# Successive swaps in a minibinder against a Chloroflexota protein

The target is a virulence factor domain-containing protein from Chloroflexota.

Target sequence: MTINIRIMYWKEIPLQVEGVEGSNRNSFTLDSRFQEAADAIAMFDGSYGSDAYLDGFQWKEHGTFEGDLDTVVNLKLKEINERMPENFVSILRDLIKKNKRNPSPGSIDYLWNENG

Starting binder sequence: MSEKVERLFRKFVEALERIDAIPDSEEFIEFFENLKENGYSDEEAIKIILEYLKNYVKKDFDFLLRKGLSFILSQ

Modelled complex:
Amino acid sequence: MTINIRIMYWKEIPLQVEGVEGSNRNSFTLDSRFQEAADAIAMFDGSYGSDAYLDGFQWKEHGTFEGDLDTVVNLKLKEINERMPENFVSILRDLIKKNKRNPSPGSIDYLWNENG
Amino acid sequence: MSEKVERLFRKFVEALERIDAIPDSEEFIEFFENLKENGYSDEEAIKIILEYLKNYVKKDFDFLLRKGLSFILSQ
């Protein structure tokens, strides 16, 4: 069956993966390091003390995949969890310092997604 | 101070609606206003609504409830 995948982000940092098949939905949270990263970046960029923190949470459509709902979702979780560089927070801080950050969902997906 | 908390609470429940965690953010804004009219402080009202939301919202959104409310109450 066709599974639609959407990813929950805080700004550009992925937090959750959801698979949708008709009325069936199944979602899972990525490794804790992703939420920890969002908190660290929010403190670093000043969002934590403002409305921008709450405004940063949003879903983004990722794509459609063929397979079993749970299998497809868990494969995507594994992909993001394993492929996102251990130093991605440092990469983000550097982009912010250089004024090259794009805070939109998907903007750093190239770090984990081969065909982004 | 109270105005900042009310604004952040509205933003919080609107974010929950935007991400499909709740069906109607205005219902919770009205709930908050009603509690305040009945003498509850901002903190008391938010804690009451948090307990209600924990029973309403699926575990997939529990992290957002915890982080968002901690952020609001720390202001």

All structures and binding effects described here are computed, and none has been measured.

## Arg18→Gly + Phe61→His

The first design swaps binder Arg18 in helix 1 and Phe61 in helix 4. Neither has assignable contacts, because the starting binder cannot be placed reliably on the target. The pair is disfavored by the calculation. Placement remains uncertain, and the two effects cannot be separated.

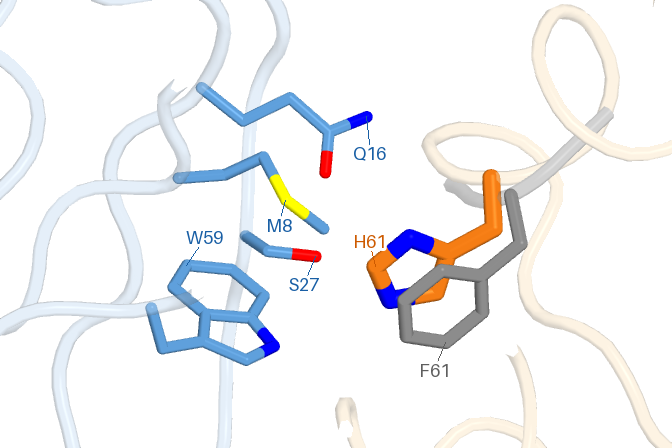
Phe61→His near target Met8, Gln16, Ser27 and Trp59, with the old side chain gray, the new one orange and the target's residues blue. In every panel, a dashed line is a polar contact in that particular model; the text follows the consensus of the predictions, so the two can differ.

## Arg18→Gln

Binder Arg18, its partners still undefined, is now swapped alone for neutral glutamine. The design scores below the parent sequence. It also lacks a dependable pose, so one can only infer that arginine's charge or reach is useful.

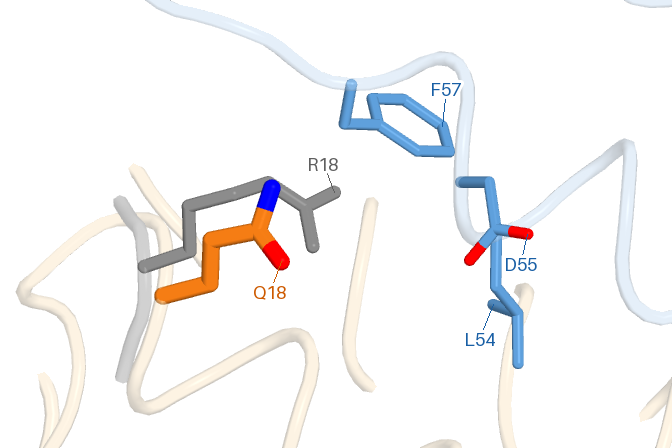
Arg18→Gln beside target Leu54, Asp55 and Phe57.

## Arg10→Lys + Ile19→Val

Two conservative swaps alter helix 1 of the binder, where neither old residue has known contacts. The modelled interface improves, and this design becomes the parent sequence.

A definite pose emerges. Val19 rests against target Met8, Phe57, Gln58 and Trp59 and hydrogen-bonds to Trp59 through the backbone, while Lys10 makes no lasting contact. The smaller valine may fit these strand residues better, although neither swap is tested alone.

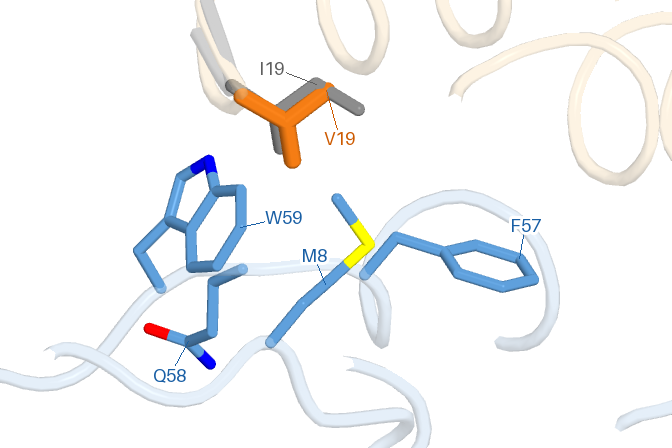
Ile19→Val with target Met8, Phe57, Gln58 and Trp59.

## Val19→Met + Phe61→Leu

Binder Val19, in its strand patch, and Phe61, which leans on target Met8, both take other hydrophobic side chains. The calculation disfavors the combination. The pose becomes unreliable, perhaps because methionine is too long, because leucine covers Met8 less well, or both.

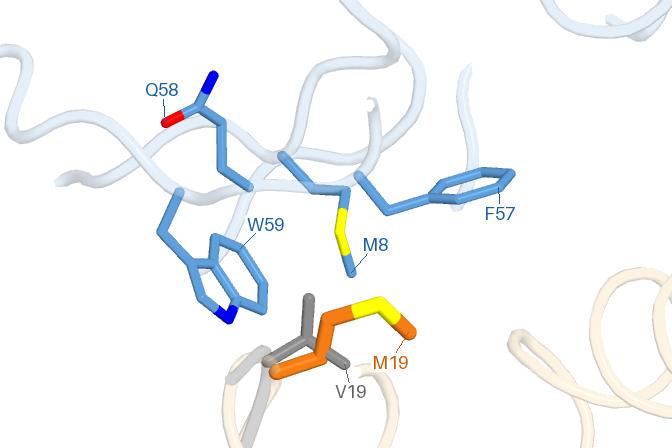
Val19→Met with target Met8, Phe57, Gln58 and Trp59.

## Asp20→Met

Binder Asp20, in the loop after helix 1, forms a salt bridge with target Arg6. With methionine there, the design scores far below the parent sequence. No clear pose survives, plausibly because the charge pair is lost and a bulky nonpolar group faces the arginine.

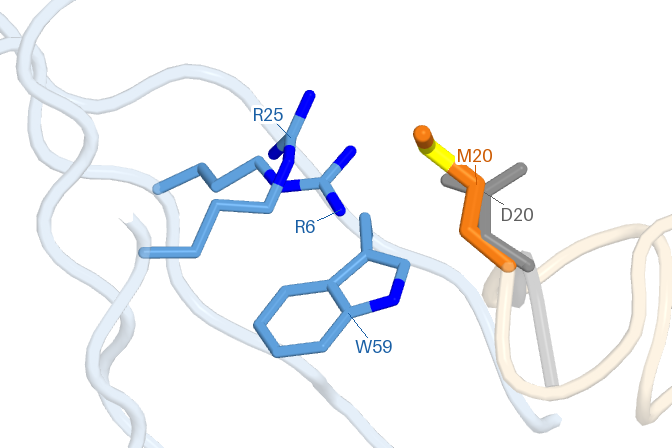
Asp20→Met near target Arg6, Arg25 and Trp59.

## Lys67→Tyr

Lys67 in binder helix 4 pairs with Asp39 on a target helix. When tyrosine replaces it, the modelled interface deteriorates. The binder's position is no longer certain, suggesting that a neutral ring cannot stand in for the salt bridge.

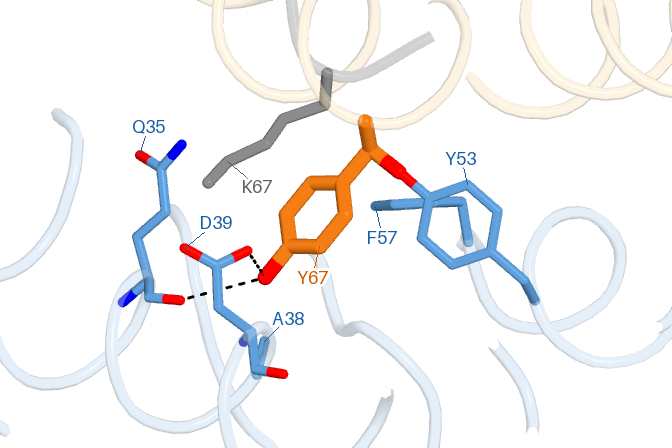
Lys67→Tyr near target Gln35, Ala38, Asp39, Tyr53 and Phe57.

## Arg18→Leu + Leu64→Phe

In the parent sequence, binder Arg18 hydrogen-bonds to the backbone of target Leu54, Asp55 and Phe57 and lies against Asp55. Binder Leu64, in helix 4, contacts target Phe57. Swapping both is strongly disfavored, and the pose is lost. Leucine cannot supply arginine's side-chain hydrogen bonds and phenylalanine may crowd Phe57, but their shares are unknown.

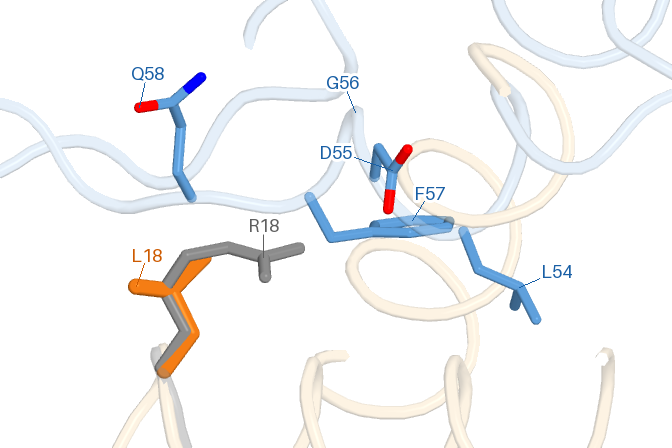
Arg18→Leu laid onto the earlier design's pose, with target Leu54, Asp55, Gly56, Phe57 and Gln58.

## Arg18→His

Histidine alone now replaces the binder arginine that bonds to the target's backbone. This design falls far below the parent sequence and has no trustworthy placement. Arginine probably suits the exposed carbonyls where the target helix ends, since it is long, positive and rich in hydrogen-bond donors. Neither histidine nor the earlier glutamine offers that combination.

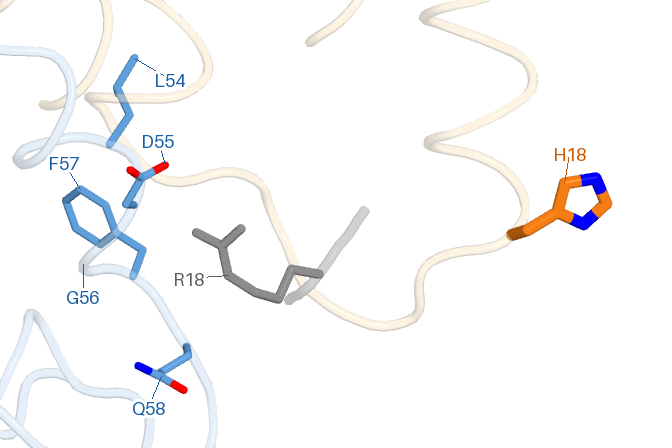
Arg18→His laid onto the earlier design's pose, with target Leu54, Asp55, Gly56, Phe57 and Gln58.

## Leu8→Ile + Phe71→Trp

Binder Leu8 in helix 1 touches target Asp51, and Phe71 in helix 4 covers target Tyr48, Tyr53 and Leu54. The double swap scores below the parent sequence.

The pose persists, but Ile8 only grazes Asp51 and Leu54, while Trp71 meets Tyr48, Gly49 and Tyr53. Binder Lys11 loses target Leu54, and Val19 loses target Gln58. Looser packing may outweigh the relief of binder Lys58 leaving the like charge of target Arg25, though neither swap can be singled out.

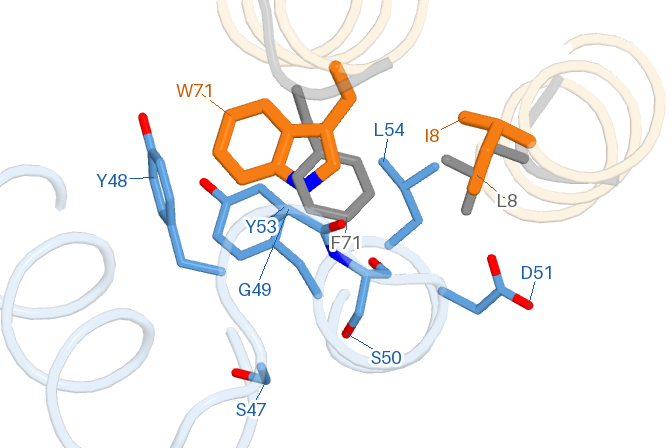
Phe71→Trp + Leu8→Ile with target Ser47, Tyr48, Gly49, Ser50, Asp51, Tyr53 and Leu54.

## Asp20→Gly

Binder Asp20, the partner of target Arg6, here loses its side chain. The modelled interface deteriorates. Gly20 has no stable contact, and binder Lys11, Val19 and Phe61 part from target Leu54, Gln58 and Met8, respectively. Glycine and methionine both remove the negative charge, which points to the salt bridge as the common loss.

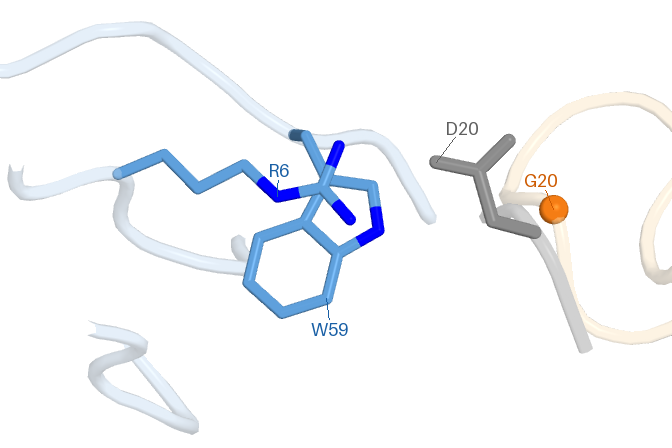
Asp20→Gly near target Arg6 and Trp59.

## Leu64→Val

Binder Leu64, which sits against target Phe57, is shortened to valine. The calculation strongly disfavors this swap, and no reliable pose remains. Valine may fall short of the ring, and its β-branched side chain is less suited to a helix.

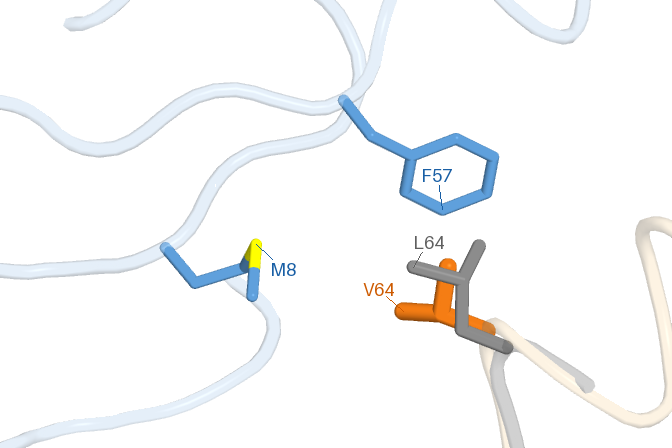
Leu64→Val with target Met8 and Phe57.

## Arg18→Phe + Asp60→Leu

Two charged binder residues become hydrophobic. Arg18 bonds to the target's backbone, while Asp60 in helix 4 makes a backbone hydrogen bond with target Gln16 and both touches and hydrogen-bonds to Ser27. The modelled interface deteriorates sharply, leaving no definite pose. Losing arginine could suffice, given the histidine result, so the cost of Leu60 is unresolved.

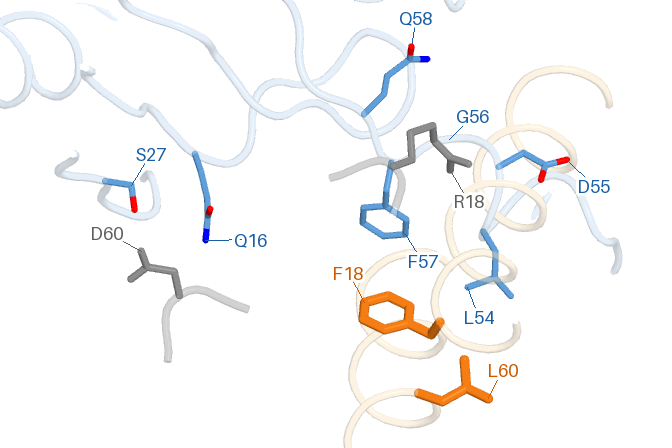
Arg18→Phe + Asp60→Leu laid onto the earlier design's pose, with target Gln16, Ser27, Leu54, Asp55, Gly56, Phe57 and Gln58.

## Lys11→Arg + Val19→Ile

Lys11 in binder helix 1 lies along target Asp51 and Leu54 and forms a salt bridge with Asp55. It becomes arginine, while Val19, against the target strands, reverts to isoleucine. The design scores below the parent sequence. Its pose is uncertain, as in every design with Ile19 or Met19, which suggests limited room there, although Arg11 may contribute.

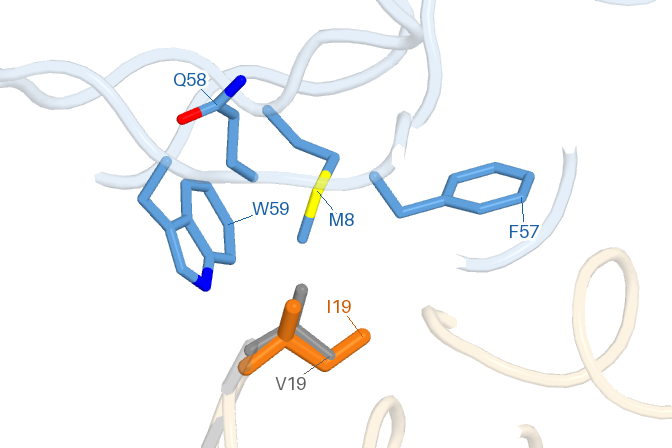
Val19→Ile with target Met8, Phe57, Gln58 and Trp59.

## Leu8→Asp

Binder Leu8, in contact with target Asp51, is swapped for an acid. The result is heavily disfavored by the calculation. The binder cannot be placed with confidence, probably because nonpolar packing gives way to repulsion between two carboxylates.

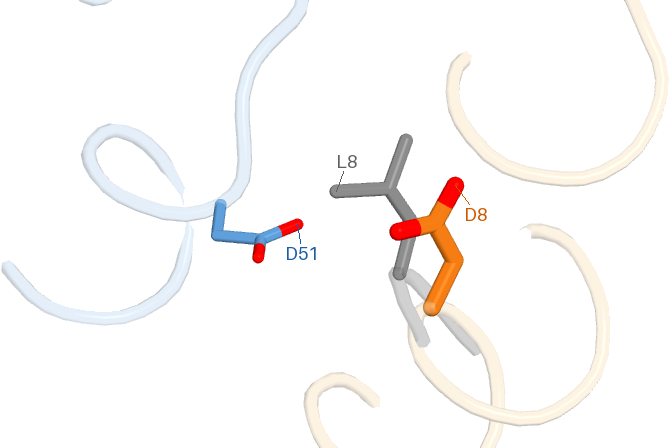
Leu8→Asp beside target Asp51.

## Phe12→Leu

Phe12 in binder helix 1 rests on target Leu54. With leucine in its place, the modelled interface improves greatly, and this design becomes the parent sequence.

Leu12 keeps the Leu54 contact. Binder Leu8 gains target Ser50, Lys67 gains Tyr53, and Phe63 trades Gln16 for Phe57. Binder Val19 releases target Gln58, and Lys58 no longer lies near target Arg25. The smaller side chain may let helices 1 and 4 settle more snugly onto the target.

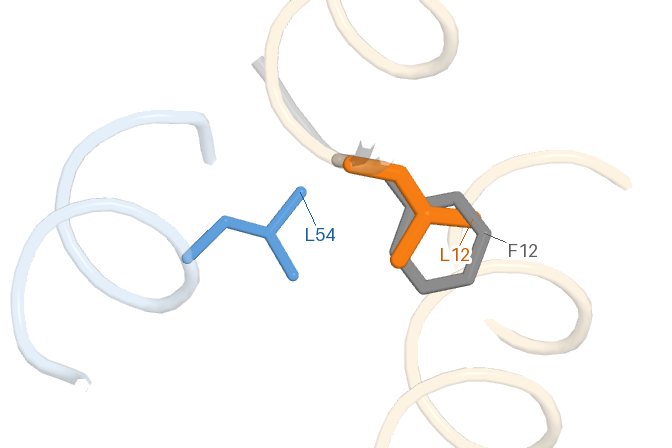
Phe12→Leu beside target Leu54.

## Met1→Ser

Met1, at the binder's N-terminus, has no consistent contact with the target. The serine design scores above the parent sequence and is carried forward. Ser1 makes no steady contact either, so the contacts do not explain the gain.

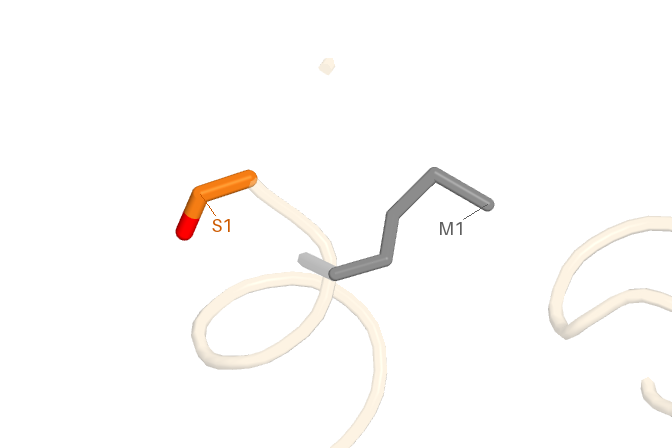
Met1→Ser with the old binder laid onto the new pose, and no target residue close enough to be drawn.

## The resulting binder and what the target favors

The best design carries Met1→Ser + Arg10→Lys + Phe12→Leu + Ile19→Val. It scores far above the starting binder and has a confidently predicted interface.

Final binder sequence: SSEKVERLFKKLVEALERVDAIPDSEEFIEFFENLKENGYSDEEAIKIILEYLKNYVKKDFDFLLRKGLSFILSQ

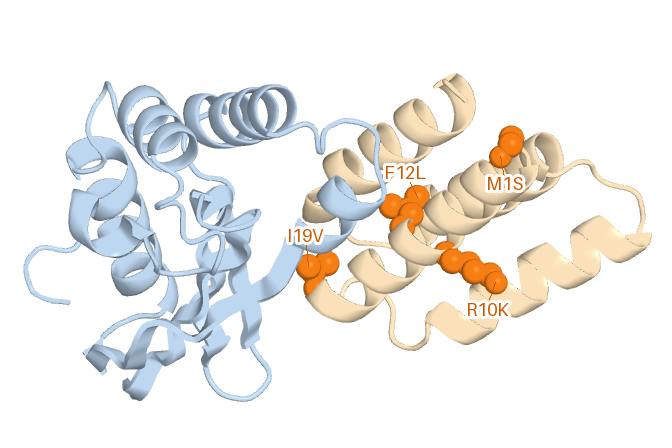
The whole final complex, with the target pale blue, the binder pale orange and side chains that differ from the start as orange spheres.

The predictions favor closely fitted hydrophobic side chains on the binder: Leu12 against target Leu54, Leu64 against Phe57, Leu8 against Ser50 and Asp51, and probably Val19 against Met8, Phe57 and Trp59. Binder Phe61 and Phe63 cover target Met8, and Phe71 covers Tyr48, Gly49 and Tyr53, though none of these rings is tested alone.

Around this core, the calculation favors binder Arg18 at the backbone of target Leu54, Asp55 and Phe57, Asp20 opposite Arg6, and Lys67 opposite Asp39. With less direct evidence, binder Arg7 and Lys11 pair with target Asp51 and Asp55, and Asp60 bonds to Gln16 and Ser27.

The predictions argue against replacing Arg18, removing the charge at binder position 20 or 67, placing an acid at 8, shortening Leu64, or keeping an aromatic ring at 12. More tentatively, they disfavor anything larger than valine at 19.